# Nanobody substitutions at a helical surface of a Microscilla regulator

The nanobody covered a largely helical surface of a probable transcriptional regulator from Microscilla. This surface combined a nonpolar patch of leucine, alanine and valine with charged side chains, notably lysine and arginine, and a loop whose backbone was open to hydrogen bonding. All structures and changes in binding described here were predicted by computation, and none was measured.

Target sequence: MNTVEQIIEKIKQIRKERKIKQEALAKAIGVTTGQYSHYETLKTEISLSNFLKILAYFEMSVKDFFMLDSATISKENLDEVIQRLESLRDGNE

Starting nanobody: QVQLVESGGGSVQAGGSLRLSCAASGSLSSMFRVGWYRQAPGKQRELVAAIYSDGTKFYADFVKGRFTISRDNAKNTVYLQMNSLKPEDTAVYYCKAMRLYDLEDLGWIHYWGQGTQVTVSS

The predicted pose of the binder on its target:
């Protein structure tokens, strides 16, 4: 399971645990419900920007998100996540 | 450090309008999301509207088209235009900014204003 698949599965878990409908999450990040459904079914790959909007809606940090299942994220994985976030801040998407 | 100062609150009759301003002492252009929360007495604080760095806007369901959020990066200010105000909109309104990336815990850096009172009379 690749990184995007793992992220999507965890988003689905959190959404279902909090009893949030796809429509509500789609609205919160500014996409249609159909587009959001495509993210959850992996028909369309979610952008890092939309992933971060979901985390902001959940009021969760990146660190909290990756540690929900008691797994400890390695320093190397943290560095990779930081690098991708810095690319987004620099306007690279 | 960024400090946020809300203004534009006050008392208004039902059906009236107010424009809230959130002026920042630091750069708002580096913020991932800036938004407005409100808290009525005895209630939990709730998100009203937000604007993301890419210009995407969010409005809570109760807004129902009555409020508009906007950003003026040159003035380093975010606005909430509130029209068709109802007594139920009476609350303290807070500006919140979220900056992406905290080197210490890979989280959001949060900045809150002190709040501005909005009172809507019937």

Numbering runs sequentially along each chain and follows no antibody convention. In the starting model, the nanobody's CDR1 loop lay against target L52 and K53, CDR2 met A28 and K53, and CDR3 reached from the helix bearing A56 to the one bearing R89. Each mutant was made from the incumbent, the best design at that point, and ranked against it.

## CDR1, CDR2 and the periphery of CDR3

The F32Y mutant, in CDR1, ranked lower than the starting design. The phenylalanine had rested against target L52 and K53. Tyrosine adds only a hydroxyl, which may have been hard to accommodate there, but the mutant could not be placed reliably on the target, so the cause remained uncertain.

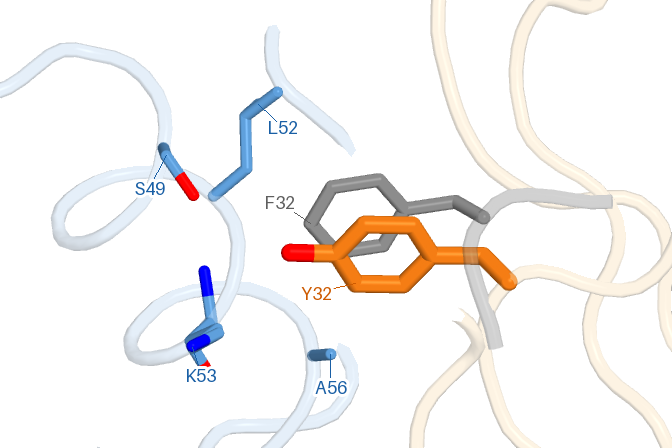
Binder F32Y beside target S49, L52, K53 and A56, with the old side chain gray, the new one orange and target residues blue. Here and below, any dashes link polar atoms that lie close in one sampled model; a bond that most other predictions lack is treated as absent in the text.

L103S, in CDR3, ranked higher and gave a new incumbent. Neither the leucine nor the serine kept up a contact with the target, so the contacts did not explain the gain. A small polar residue may simply have suited this part of the loop better.

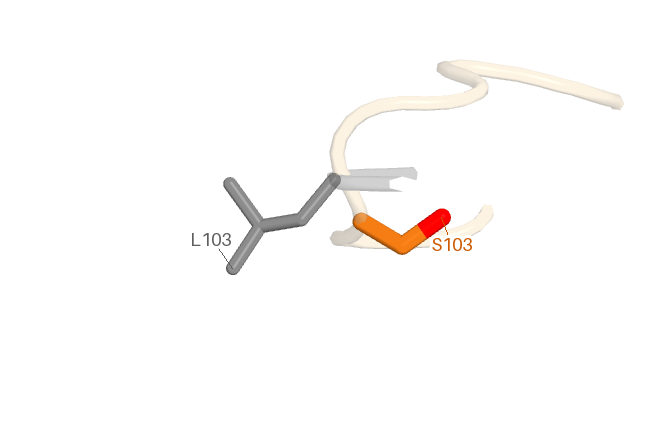
Binder L103S, with no target residue near enough to be drawn.

With Y52I in CDR2, the design ranked lower. In the incumbent, the tyrosine lay against target K53 and formed a hydrogen bond to the backbone of target A28. Isoleucine has neither the ring nor the hydroxyl for this double role, a plausible explanation that lacked a dependable model of the mutant complex to support it.

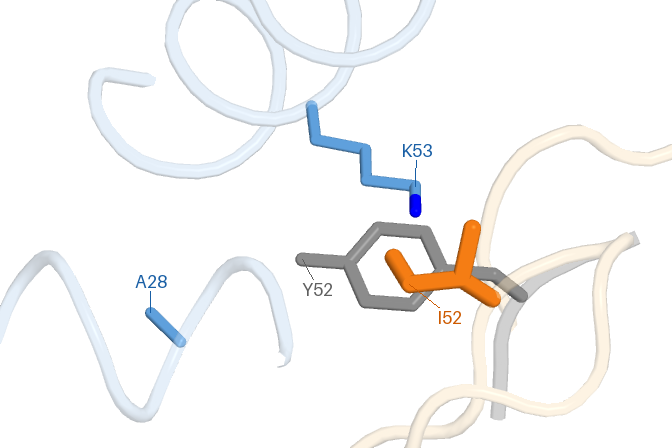
Binder Y52I with target A28 and K53.

The CDR3 substitution Y101S ranked higher and was carried forward with L103S. The tyrosine had touched target R89 in the starting model but had no persistent contact in the incumbent, whereas the serine bonded to R89 through its backbone. Binder D105 also gained packing and a backbone hydrogen bond with target K63, and binder L106 reached target L85, although framework Y37 lost its hydrogen bond to target E59. Removing the bulky ring perhaps let CDR3 settle more closely.

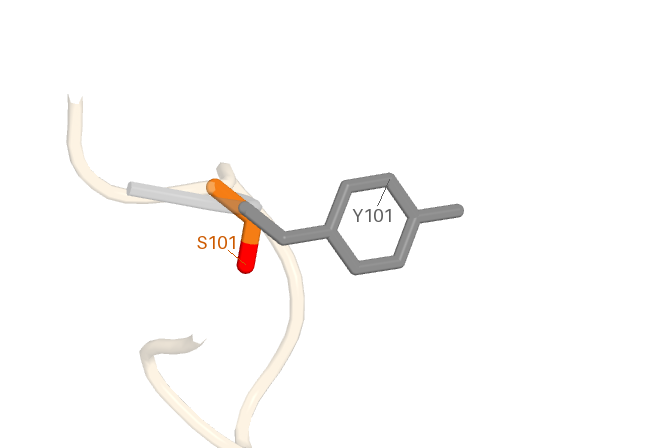
Binder Y101S, with no target residue within drawing range.

D54Q, in CDR2, ranked far lower. The aspartate had formed a salt bridge with target K53, while the neutral glutamine made a hydrogen bond to target S49 instead. That bond was apparently a poor exchange for the charge pair.

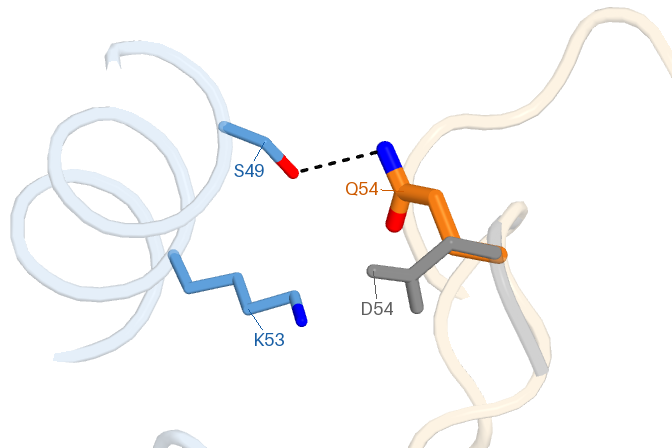
Binder D54Q with target S49 and K53.

## The flanks at target A28, K53 and R89

The F58I mutant, in CDR2, ranked far higher and became the incumbent, retaining both serines. The phenylalanine had leaned on target K27 and A28, near the end of a helix, whereas isoleucine touched only A28. Over in CDR3, binder D105 gained a backbone hydrogen bond with target V62. A smaller nonpolar side chain may have allowed the whole nanobody to seat better, though the local contacts alone did not account for so large a gain.

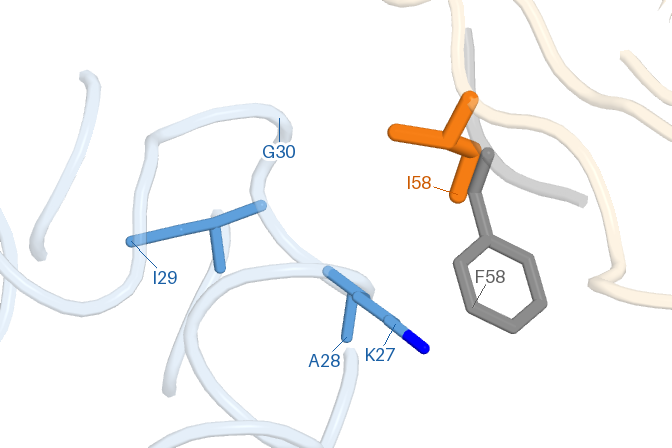
Binder F58I beside target K27, A28, I29 and G30.

Introducing D102L into CDR3 gave a mutant that ranked lower. The aspartate had only grazed target R89, and the leucine packed against it. However, R89 lost its packing with binder L100 and its hydrogen bond to the S101 backbone, and binder F32 lost contact with target A56. The new contact seemed to displace more useful ones.

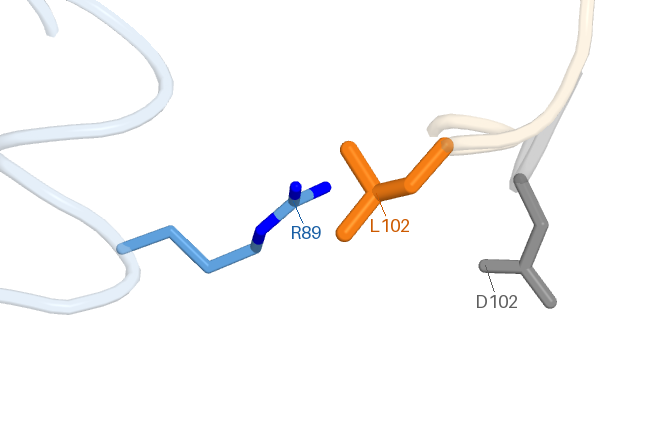
Binder D102L next to target R89.

D54Q, made again on the incumbent that now carried I58, ranked lower. Once more a hydrogen bond to target S49 replaced the salt bridge to K53. The penalty was milder than before, but the preference for aspartate held in both backgrounds.

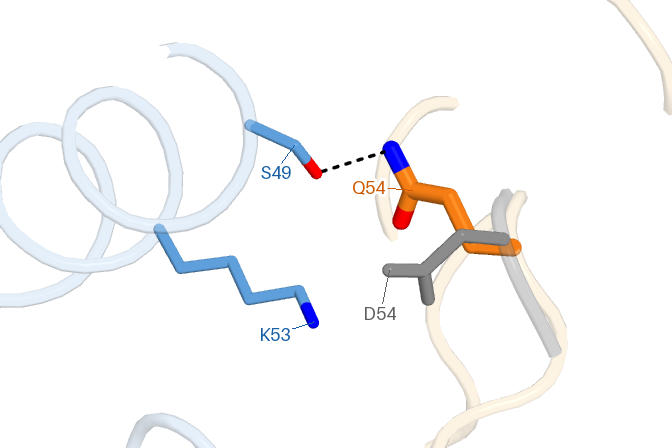
Binder D54Q shown with target S49 and K53.

## CDR3 on the nonpolar patch

The W108V mutant ranked far lower. Tryptophan had spread across target L52, L55 and A56 and made a hydrogen bond to the backbone of M60. Valine is much smaller and has no side-chain donor, so it probably could do neither job, although no trustworthy bound arrangement emerged for inspection.

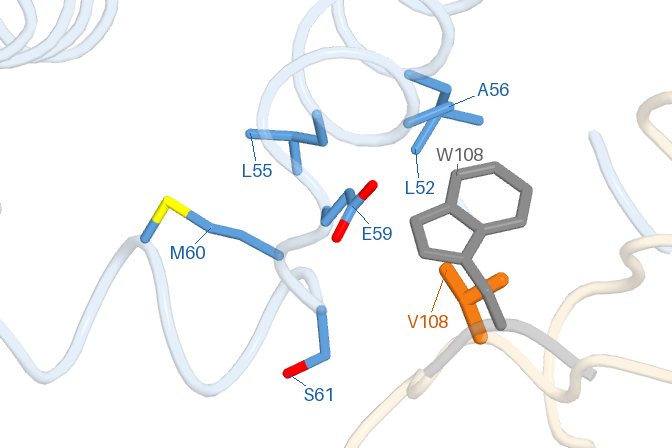
Binder W108V among target L52, L55, A56, E59, M60 and S61.

L106D ranked lower than the incumbent. The leucine had nestled against target V62, L85, E86 and R89, with its backbone bonded to that of V62. Aspartate still touched V62 and gained a salt bridge to R89, but the remaining packing disappeared, as did the backbone bonds from binder positions 105 and 106 to V62. The added charge pair evidently did not make up for these losses.

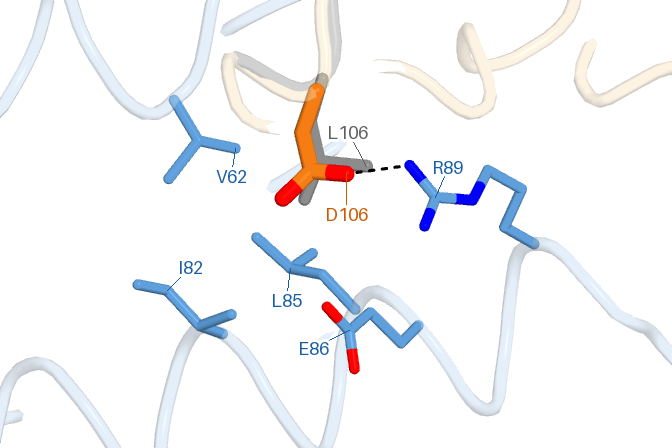
Binder L106D with target V62, I82, L85, E86 and R89.

L106I, at the same position, also ranked lower. Isoleucine preserved the backbone bond and packing with target V62 but no longer lay against L85, E86 or R89. Both substitutions thus gave up packing on that helix, suggesting that the shape and reach of leucine mattered beyond its nonpolar character.

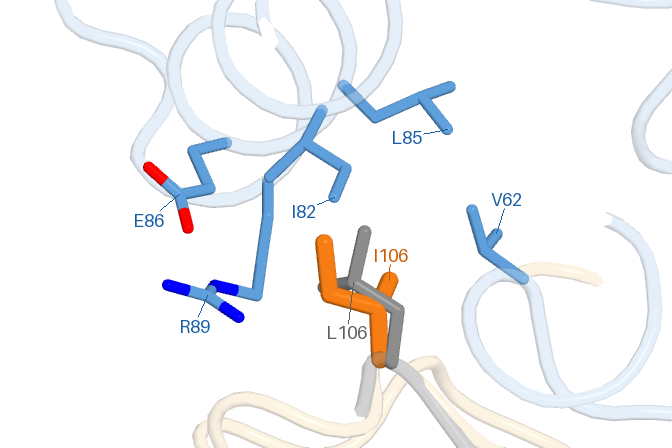
Binder L106I with target V62, I82, L85, E86 and R89.

## Around the basic side chains of target K53 and R89

The CDR2 mutant Y52D ranked lower. Aspartate stayed against target K53 and added a salt bridge to it, but lacked the tyrosine's hydrogen bond to the A28 backbone, which binder R33 now engaged. Binder I58 shifted from target A28 to I29, binder F32 lost target A56, and the backbone of binder D102 bonded to target R89. The rearranged contacts appeared to be worth less than those the tyrosine had supported.

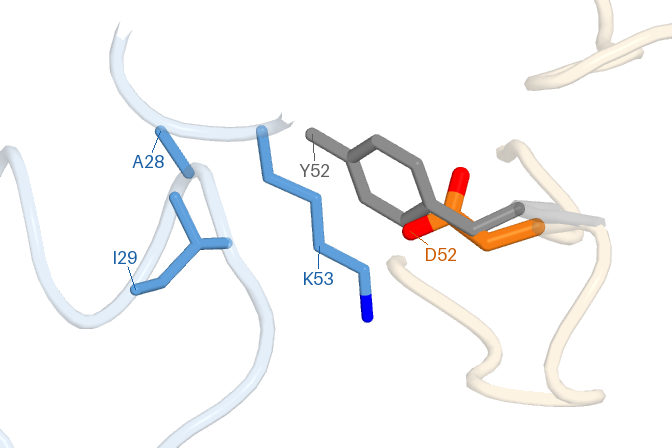
Binder Y52D beside target A28, I29 and K53.

With L100D in CDR3, the design ranked far lower. Leucine had spanned target L52 and R89, which belong to different helices. Aspartate kept contact with R89 and formed a salt bridge there, but lost L52. The likely costs were the missing nonpolar packing and the partial removal of water from a charged group.

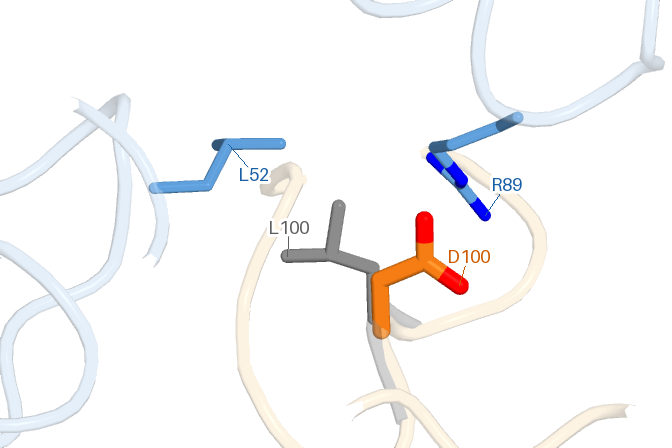
Binder L100D with target L52 and R89.

D54R, which reversed a charge in CDR2, ranked far lower. The salt bridge to target K53 vanished, and the arginine merely brushed target S49, L88 and E93. Repulsion from the lysine may have compounded the loss.

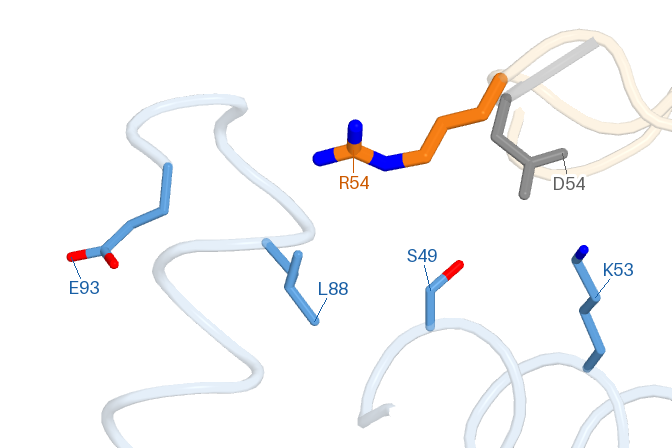
Binder D54R with target S49, K53, L88 and E93.

The D54V mutant likewise ranked far lower. In place of the salt bridge, valine made only glancing contact with target S49 and K53. Polar, basic and nonpolar replacements had all fallen behind aspartate, pointing to its negative charge as the important feature.

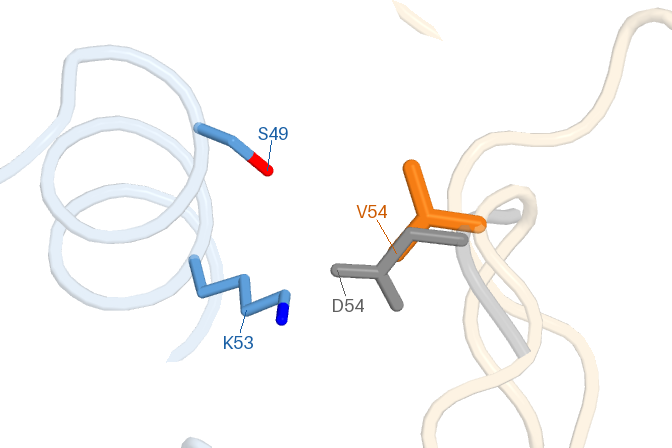
Binder D54V near target S49 and K53.

Y52A, also in CDR2, ranked far lower. Alanine scarcely reached target K53 and could not replace the hydrogen bond to A28. Binder T56 and I58 lost their packing on target G30 and A28, respectively, although binder D54 gained a hydrogen bond to target S49. Together with the isoleucine and aspartate mutants, this suggested that the tyrosine both contacted the target and helped position its CDR2 neighbours.

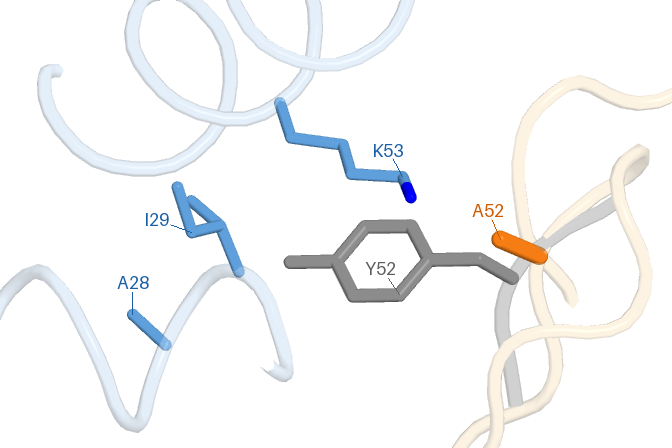
Binder Y52A beside target A28, I29 and K53.

## The interface as a whole

The best design combined F58I, Y101S and L103S. It ranked far higher than the starting nanobody, and its interface was predicted with confidence.

Final nanobody: QVQLVESGGGSVQAGGSLRLSCAASGSLSSMFRVGWYRQAPGKQRELVAAIYSDGTKIYADFVKGRFTISRDNAKNTVYLQMNSLKPEDTAVYYCKAMRLSDSEDLGWIHYWGQGTQVTVSS

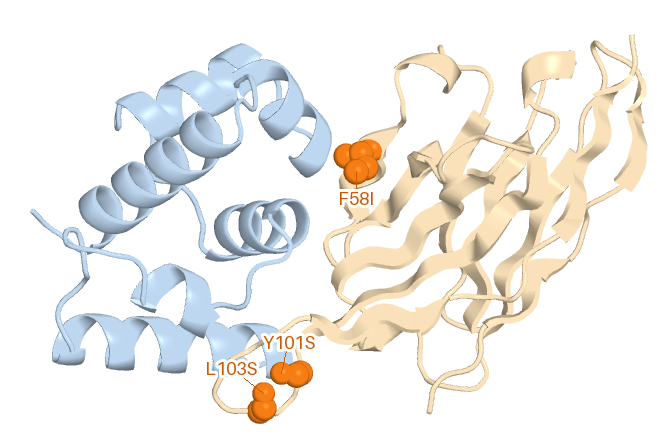
The final complex, with the target pale blue, the binder pale orange and the side chains that differ from the start as orange spheres.

Around target K53, the predictions favored a binder with phenylalanine at 32, tyrosine at 52 and a negatively charged aspartate at 54. On the nonpolar patch and the adjoining helix, they favored tryptophan at 108 and leucines at 100 and 106, with the CDR3 backbone bonded to target V62, K63 and R89. Smaller side chains were preferred at the margins, namely isoleucine at 58 and serine at 101 and 103. Framework D61 paired with target K27 in the starting and final models, but its contribution was not tested.

The predictions weighed most heavily against removing the acid at 54, cutting the aromatic residues at 52 or 108 down to small nonpolar ones, and placing an acid at 100. They also disfavored an added hydroxyl at 32, leucine at 102 and isoleucine at 106. Although the site offered several basic residues, new salt bridges from positions 52, 100 and 106 never repaid the contacts they replaced.